Our target is a DUF1905 domain-containing protein from Rhizobium.

Target sequence: MEFEAEIWKYEGPGGWHFVTVPGDIGFQIKAENGFDGPGWGMIKVRATVQGASVETSIFPDKTSGSYLLPLKASLRKAARLAAGDTIRVRLNIIA

Starting nanobody, with residues counted straight along the chain: DVQLVESGGGLVQPGGSLRLSCAASESITKFLYMAWYRQGPGEQRELVAVILVIGSTYYADSVKGRFTISRDNAKNMVYLLMSNLRPEDTAVYYCNREGLDPWGQGTQVTVSS

Modelled complex:
């Protein structure tokens, strides 16, 4: 599945960067991967941006009602990504 | 490789409380998440609680409302506060980063009257 999202930087330690998965894509992910009332929602994924890929996990986000996708430093360097950029993400669920 | 040392386990009566501690050999802000797992007798290891580097927390339904995961980045510590313990919480508890090797020895929690 593919979507566009804006990169945002976590203001705390570690210099972590994220995108928020758009709500329609997040709903589709929940529907296809078993939305359940039990509290576990972390999903392993492969994220591809501008030809660079990383394996990571997406996490349920209460604020957006969707998921957060972390952008690891290795991916950000390889694809030259920065906070404030709008990027196209290809997301593949791998478990 | 990060080294993880769990402590704080013990024997407790039903309804009791325990606080587990996990000491990491390097900065835990390098990892997307830290987590607690548990393994009961004859069971597979199961994920119990997760804390993201950004502080968001997630719990298995079986422990939601009774367990609290927390972290101290300055001390490279992760904690699991367990309250209102039940016999089915009896297990070896493991701290881990992102579900990856290596694993610590774990700490035994036994809930019995």
């Amino acid at each position: 599945m593919e979507f566009e999202a804006e990169i945002w930087k976590y203001e705390g330690p570690g210099g972590w960067h994220f995108v928020t998965v758009p709500g329609d894509i997040g709903f589709q992910i929940k529907a296809e991967n078993g939305f359940d009332g039990p509290g576990w929602g972390m999903i392993k994924v492969r994220a591809t941006v501008q030809g660079a890929s990383v394996e990571t996990s997406i996490f349920p986000d209460k604020t957006s009602g969707s998921y957060l996708l972390p952008l690891k430093a290795s991916l950000r360097k390889a694809a030259r990504l920065a906070a404030g950029d709008t990027i196209r993400v290809r997301l593949n669920i791998i478990a | 490789d990060v080294q993880l040392v769990e402590s704080g386990g013990g024997l407790v009566q039903p309804g009791g409380s325990l606080r587990l501690s996990c000491a990491a050999s390097e900065s835990i802000t390098k990892f997307l998440y830290m987590a607690w797992y548990r393994q009961g007798p004859g069971e597979q290891r199961e994920l119990v609680a997760v804390i993201l580097v950004i502080g968001s927390t997630y719990y298995a339904d079986s422990v939601k409302g009774r367990f609290t995961i927390s972290r101290d980045n300055a001390k490279n510590m992760v904690y699991l506060l367990m309250s209102n313990l039940r016999p089915e919480d009896t297990a070896v508890y493991y701290c881990n980063r992102e579900g990856l090797d290596p694993w610590g020895q774990g700490t035994q929690v036994t809930v019995s009257s």

Every structure and every verdict on binding in this talk was computed, and none was measured in an experiment.

The first design carried one swap, V50E, in CDR2. When V50E was introduced, the complex with the target was predicted to be no different. V50 had rested against the target's W40, and E50 still did. Nearby, the binder's Y58 gave up its contact with the target's F59. Perhaps the long side chain of glutamate kept enough contact with W40 to offset its charge. The starting nanobody remained the best design so far.

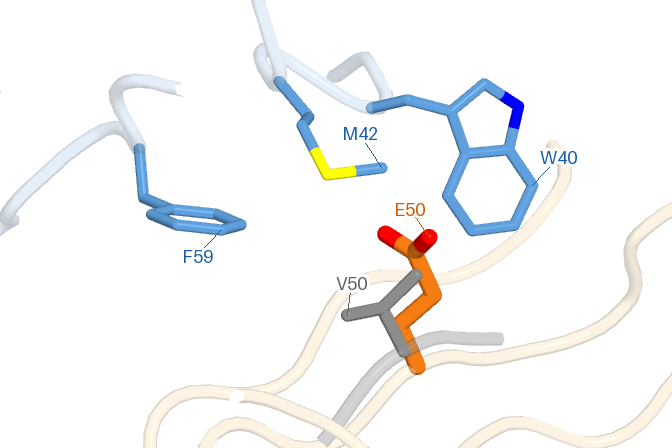
The V50E swap, with the binder's old side chain in gray, the new one in orange, and the target's W40, M42 and F59 in blue. Here and below, any dashes link polar atoms that lie close in one sampled model; the discussion ignores those that don't recur across predictions.

Next came three swaps together: F31M and Y33G in CDR1, and I54V in CDR2. In terms of binding the target, the trio presumably made the binder inferior to the running best. M31 kept only the slight touch on the target's W16 that F31 had. Y33 had packed against the target's F59, and G33 held nothing steadily. V54 stayed on Y10 and F18 and also reached F59. The whole pose shifted, and Y58 lost F59. Glycine has no side chain to replace the tyrosine ring, which may have contributed, but three swaps moved at once. The starting nanobody was kept.

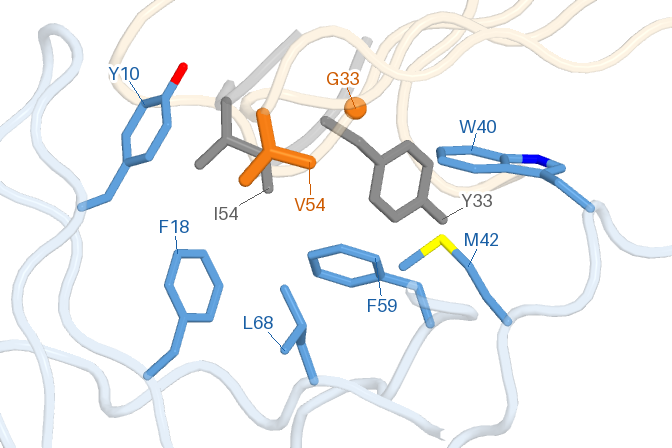
The I54V and Y33G swaps, shown with the target's Y10, F18, W40, M42, F59 and L68.

Then a single swap in CDR2, Y58M. Honestly, the Y58M mutant looked like an improvement, as far as the model could tell. That is curious on paper. Y58 had packed on the target's W40, F59 and P60, and its side chain had hydrogen-bonded to the backbone of P60. M58 kept W40, picked up M42, and lost the rest. The contact list alone doesn't explain the gain. M58 was carried forward in the best design so far, where the binder's Y33 now lay against the target's M42.

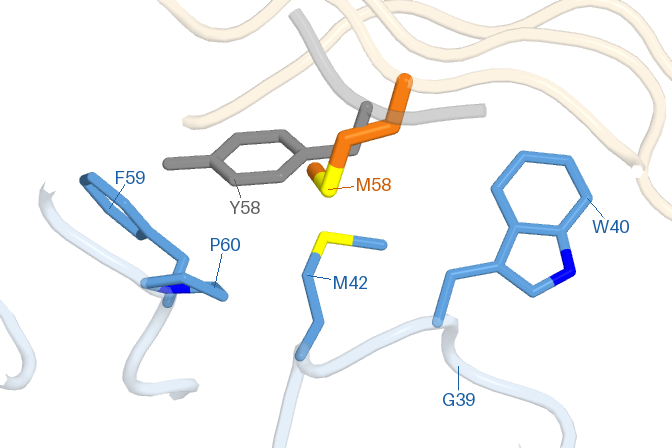
The Y58M swap, shown with the target's G39, W40, M42, F59 and P60.

On that background came F31D in CDR1 with V53D in CDR2. The pair, when compared with the running best, was predicted to produce much looser binding. Before the change, F31 only brushed the target's W16, while V53 packed firmly on it. Afterward the model could not settle on a way for the two proteins to dock, so there are no new contacts to read. Two negative charges beside an aromatic residue is a plausible reason, though the swaps were never separated. The design with M58 stayed in front.

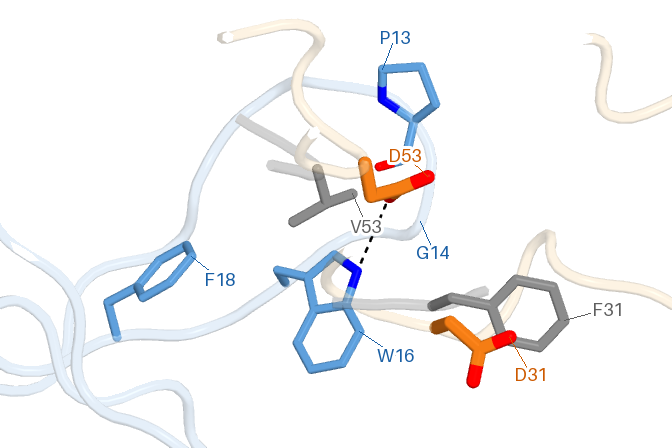
The V53D and F31D swaps, shown with the target's P13, G14, W16 and F18.

The next design paired L32I in CDR1 with L52K in CDR2. Our model suggested that this pair hindered recognition of the target. I32 held on to W16, F59 and P70 and added T56 and S57. K52 stayed on F59 and gained a side-chain hydrogen bond to the backbone of P60. Meanwhile the binder's M58 lost the target's M42. So the tally of contacts went up while the prediction went down, and the contacts don't tell us why. The best design so far was unchanged.

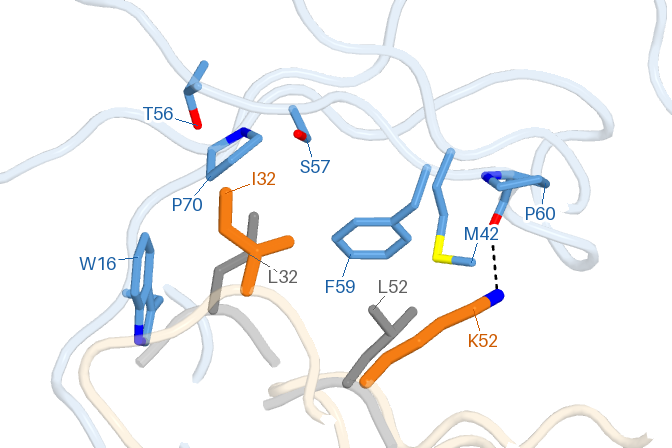
The L32I and L52K swaps, shown with the target's W16, M42, T56, S57, F59, P60 and P70.

Three swaps followed: T29I and Y33W in CDR1, and M58E in CDR2. T29I, Y33W and M58E vs. the running best: equivalent, by prediction. I29 kept T29's packing on the target's P13 and its backbone hydrogen bond to W16, and added G14. W33 stayed on M42, one aromatic ring for another. E58 kept W40, dropped M42, and formed a salt bridge with the target's K62. L32 also picked up S57. That new charge pairing may have made up for the lost methionine contact. Nothing was carried forward.

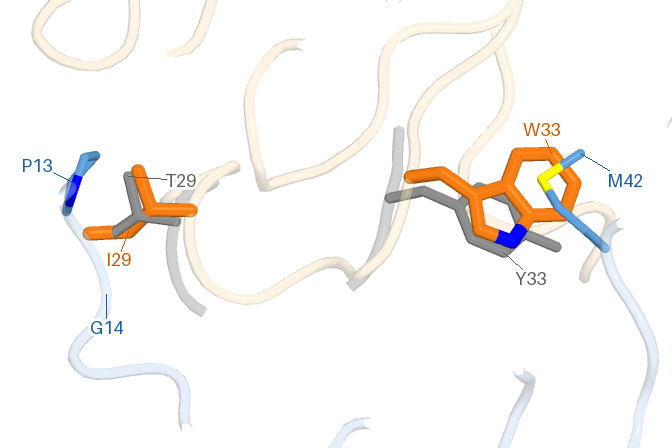
The T29I and Y33W swaps, shown with the target's P13, G14 and M42.

Next, L32V and Y33G in CDR1 went in with M58F in CDR2. When this trio was introduced, the complex with the target was predicted to be far weaker. L32 had packed on the target's W16, F59 and P70, Y33 on M42, and M58 on W40 and M42. The modelled complex lost any dependable arrangement, so we can't say where the new residues went. Two of the swaps shrank side chains that had been in contact, which may have left the loop short of grip. The three can't be ranked against each other, and the earlier design was kept.

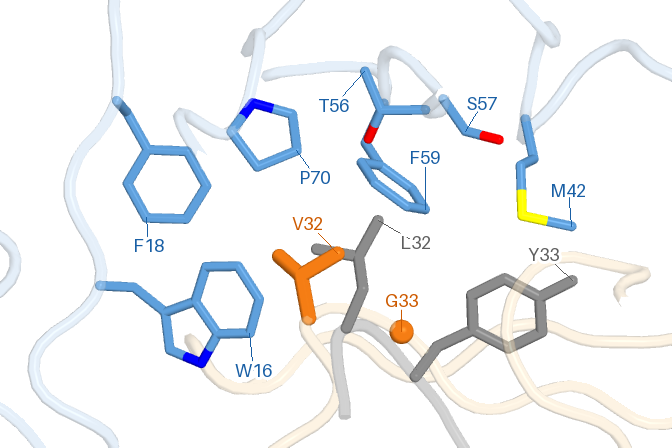
The L32V and Y33G swaps, shown with the target's W16, F18, M42, T56, S57, F59 and P70.

Then K30G in CDR1, with L52I and M58N in CDR2. In terms of binding the target, this set presumably left the binder on par with the running best. G30 brushed W16 just as lightly as K30 had. I52 kept F59 and added M42. N58 stayed on W40 and traded its M42 contact for a side-chain hydrogen bond to W40's backbone. A polar contact may have stood in for a greasy one there. The best design so far still had K30, L52 and M58.

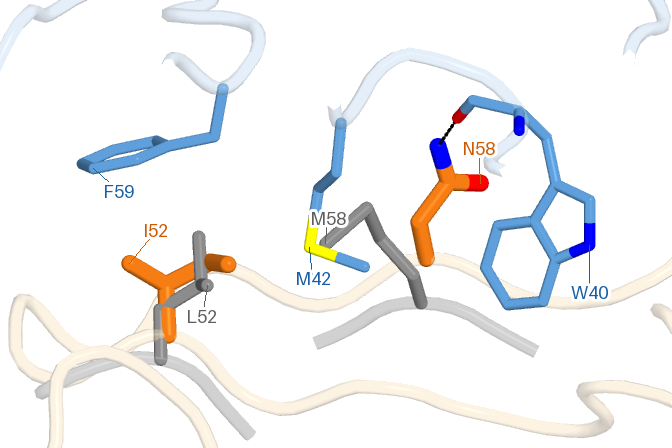
The M58N and L52I swaps, shown with the target's W40, M42 and F59.

The following design combined L32R in CDR1 with I54L and M58L in CDR2. Honestly, the triple mutant looked like a large step backward in the predictions. L32 had sat among the target's W16, F59 and P70, and I54 against Y10 and F18. No trustworthy docked arrangement came out of the model. Placing a charged arginine where a leucine had met greasy residues is a reasonable suspect, but the two leucine swaps came along with it. It was set aside.

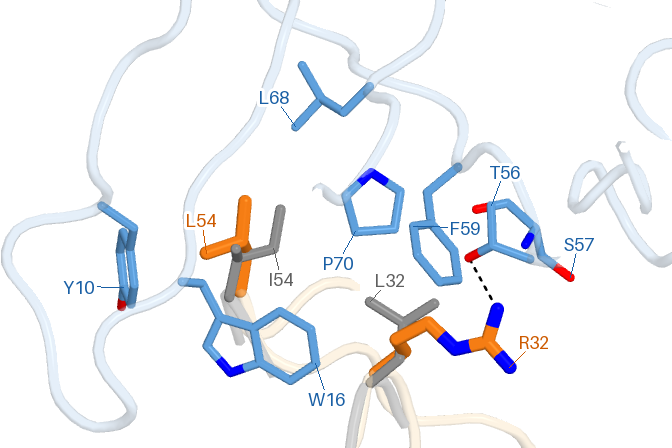
The L32R and I54L swaps, shown with the target's Y10, W16, T56, S57, F59, L68 and P70.

Now a single swap at the end of CDR2, Y59D. Y59D in the binder, when compared with the running best, was predicted to produce equivalent binding. Y59 had only grazed the target's W40, and D59 grazed it the same way. With so little contact at stake, even a change from a ring to a negative charge seems to have mattered little. The best design so far kept Y59.

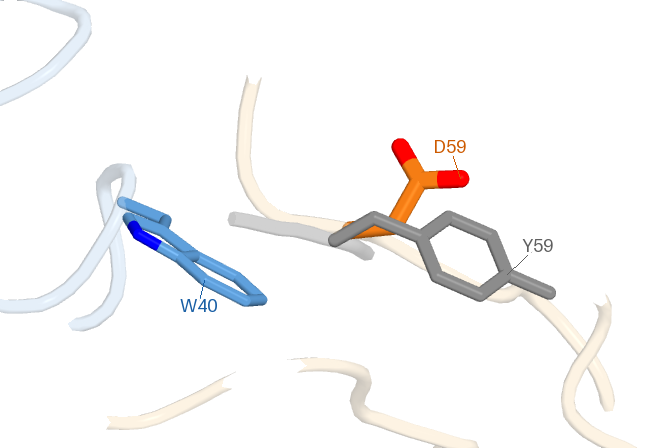
The Y59D swap, shown with the target's W40.

Y33S in CDR1 and V53E in CDR2 came next. Our model suggested that this pair severely hindered recognition of the target. Y33 had been on the target's M42 and V53 on W16, and with both replaced the model gave no docking it could stand behind. Small, polar serine offers much less surface than tyrosine, and glutamate brings a charge to W16. Either could be to blame, or both. The running best was untouched.

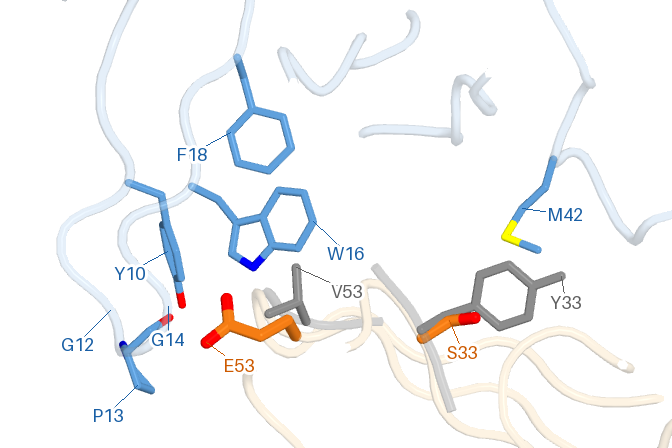
The V53E and Y33S swaps, shown with the target's Y10, G12, P13, G14, W16, F18 and M42.

Then L32S in CDR1, with I54S and Y59H in CDR2. L32S, I54S and Y59H vs. the running best: far weaker, again by prediction. L32 had covered W16, F59 and P70, and I54 had covered Y10 and F18, while Y59 only skimmed W40. The predicted complex no longer held one clear shape. Exchanging two greasy side chains for small polar ones probably cost a good deal of packing, though this design can't split the loss among its three swaps. It was not kept.

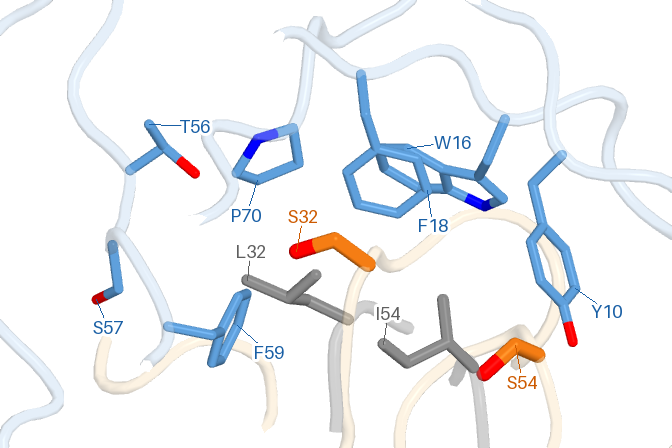
The L32S and I54S swaps, shown with the target's Y10, W16, F18, T56, S57, F59 and P70.

Next, two positions became phenylalanine: Y33F in CDR1 and M58F in CDR2. When the pair was introduced, the complex with the target was predicted to be weaker. F33 moved off M42 and onto F59. F58 held W40, lost M42, and touched P60. So both swaps gave up M42, and that may be part of the cost, since the new aromatic contacts evidently didn't compensate. The best design so far still had Y33 and M58.

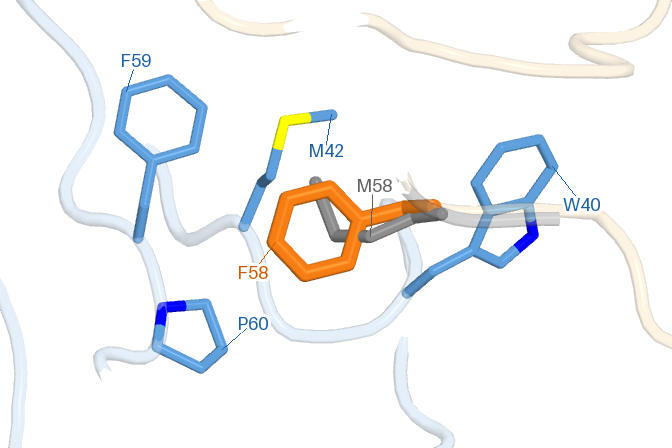
The M58F swap, shown with the target's W40, M42, F59 and P60.

V50E then came back on its own, this time beside M58 instead of Y58. In terms of binding the target, V50E presumably made the binder inferior to the running best. V50 had been touching both W40 and M42 on the target, and E50 kept only M42. Losing the contact with W40 is the likeliest reason. The same swap had looked neutral beside Y58, so its effect seems to depend on its neighbors. V50 stayed.

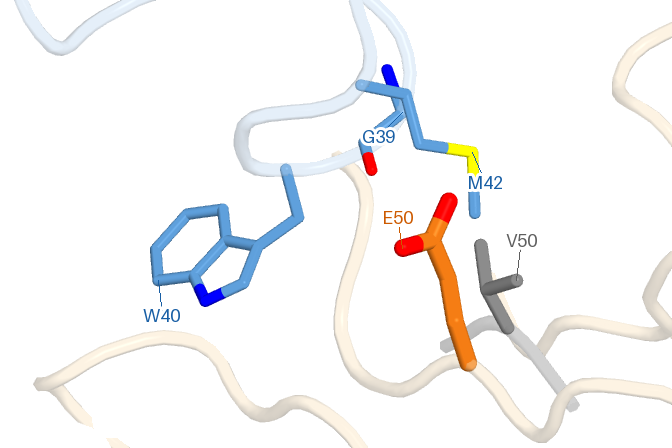
The V50E swap, shown with the target's G39, W40 and M42.

The next design joined L52T and Y59D, both in CDR2. Honestly, the double mutant looked like an improvement in the model. T52 still packed on the target's F59, as L52 had, and D59 still just grazed W40. The listed contacts were the same before and after, so they don't explain the gain. Y59D had been neutral alone, which points toward L52T or the combination, but L52T was never tried by itself. Both T52 and D59 were carried into the best design so far.

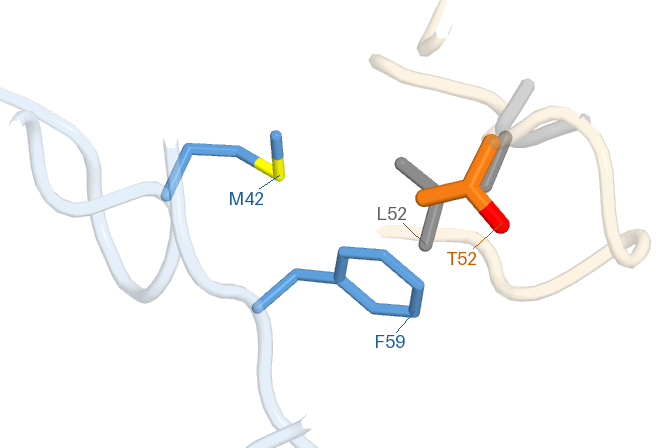
The L52T swap, shown with the target's M42 and F59.

On top of that came K30Q in CDR1, with V50E and M58Y in CDR2. The trio, when compared with the running best, was predicted to produce tighter binding. Q30 brushed W16 as K30 had. E50 stayed on M42 and now hydrogen-bonded, through its side chain, to M42's backbone. Y58 kept W40, G41 and P60, exchanged M42 for F59, and hydrogen-bonded to P60's backbone. L32 gained M42. The two new polar bonds may have helped, but no variant separated these swaps. Q30, E50 and Y58 all joined the best design so far.

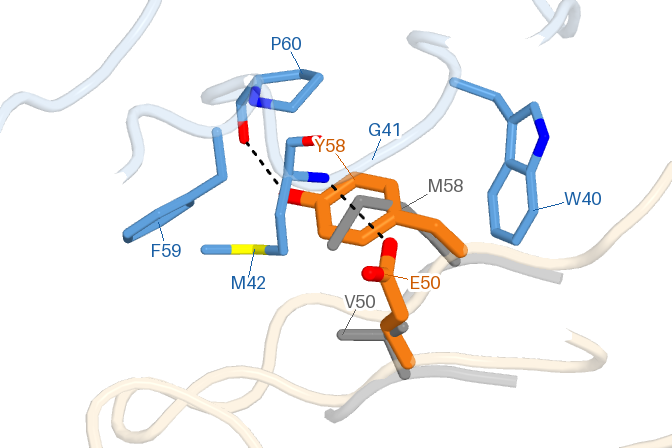
The M58Y and V50E swaps, shown with the target's W40, G41, M42, F59 and P60.

Then one swap, D59V, in CDR2. Our model suggested that D59V did not affect recognition of the target. D59 had only skimmed W40, and V59 skimmed W40 and G39. Removing the charge made no visible difference, probably because the residue had so little contact with the target in the first place. D59 was retained.

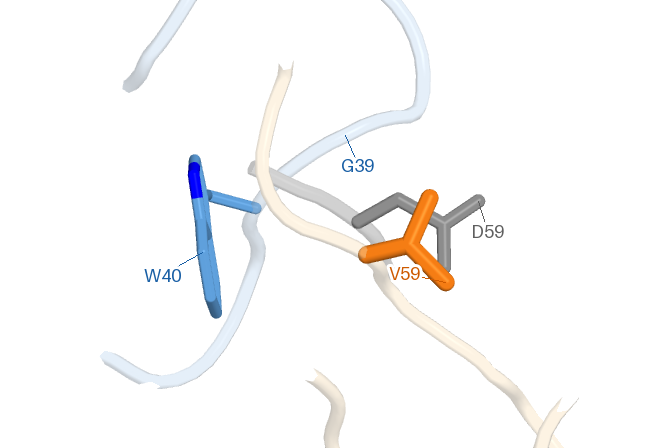
The D59V swap, shown with the target's G39 and W40.

L32V in CDR1 was next, alongside I54E and Y58F in CDR2. L32V, I54E and Y58F vs. the running best: far weaker, in the model's estimate. V32 kept W16 and P70, lost M42 and S57, and touched F59. E54 held Y10 and F59 but let go of F18, and it sat near the target's D61, which is also negative. F58 kept G41 and P60, gained M42, and lost W40, F59 and the hydrogen bond to P60. E50's bond to M42 disappeared too, while L47 picked up G39. Repulsion between E54 and D61 is one plausible contributor among several. The best design so far held its place.

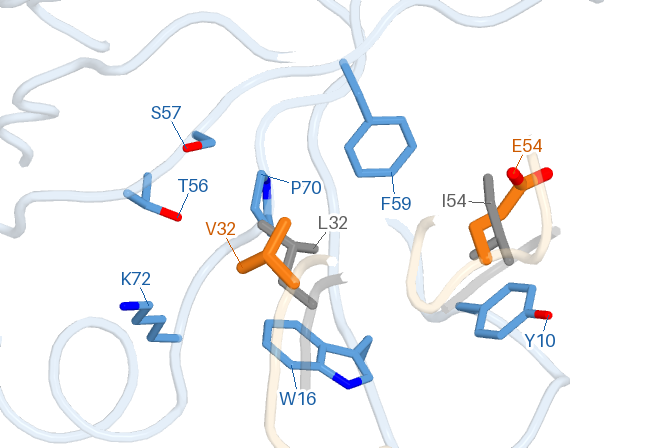
The L32V and I54E swaps, shown with the target's Y10, W16, T56, S57, F59, P70 and K72.

Then T52E and Y58F, both in CDR2. In terms of binding the target, this pair presumably made the binder far inferior to the running best. T52 had packed on F59, and Y58 had covered W40, G41, F59 and P60 with its hydrogen bond to P60. The model found no reliable way to dock the changed binder. Phenylalanine lacks tyrosine's hydroxyl, so it couldn't have made that side-chain bond, but the new charge at 52 arrived at the same time. Neither swap was kept.

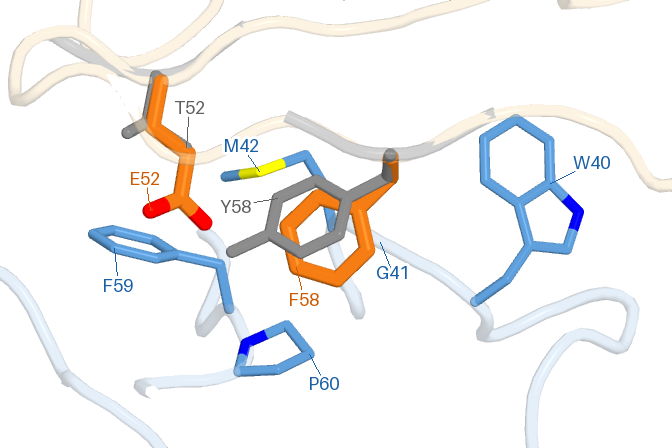
The T52E and Y58F swaps, with the variant laid onto the earlier design's pose and the target's W40, G41, M42, F59 and P60 shown.

That left the design with Q30, E50, T52, Y58 and D59 as the overall best, predicted to bind far better than the starting nanobody. Y58 is the residue we began with, so four positions differ from the start.

Final nanobody: DVQLVESGGGLVQPGGSLRLSCAASESITQFLYMAWYRQGPGEQRELVAEITVIGSTYDADSVKGRFTISRDNAKNMVYLLMSNLRPEDTAVYYCNREGLDPWGQGTQVTVSS

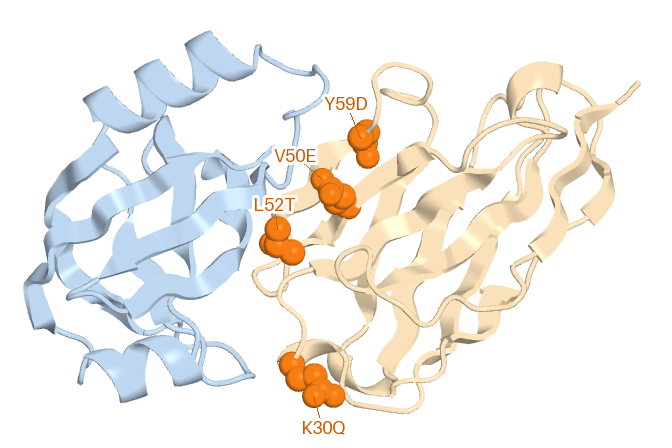
The whole final complex, with the target in pale blue, the binder in pale orange, and the side chains that differ from the start as orange spheres.

So what does this target want from a binder? The predictions favor a greasy core of L32, V53 and I54, set against the target's W16, Y10, F18, F59 and P70. Every design that changed one of those three lost ground, and the polar or charged replacements all sat in designs that lost heavily. Even valine at 32 or leucine at 54 appeared only in poor company. None of these was tested alone, so the pattern is suggestive rather than proven.

At 33, the predictions favor a large aromatic residue that can rest on M42. Tryptophan was tolerated in a mixed design, while glycine, serine and phenylalanine appeared only in losing ones.

Position 58 depends on its surroundings. Methionine helped early, and tyrosine returned in the winning combination, packing broadly and bonding to P60's backbone. Phenylalanine lost every time, though never alone.

At 50, glutamate was neutral, then harmful, then part of a gain, so judge it together with residue 58. At 52, a small threonine on F59 is favored, isoleucine was tolerated, and lysine and glutamate are best avoided, with the caution that each had partners.

Positions 30 and 59 barely meet the target and look forgiving. Spend your effort on the greasy core first, keep charge out of it, and place polar groups where they can reach the backbone of M42 or P60.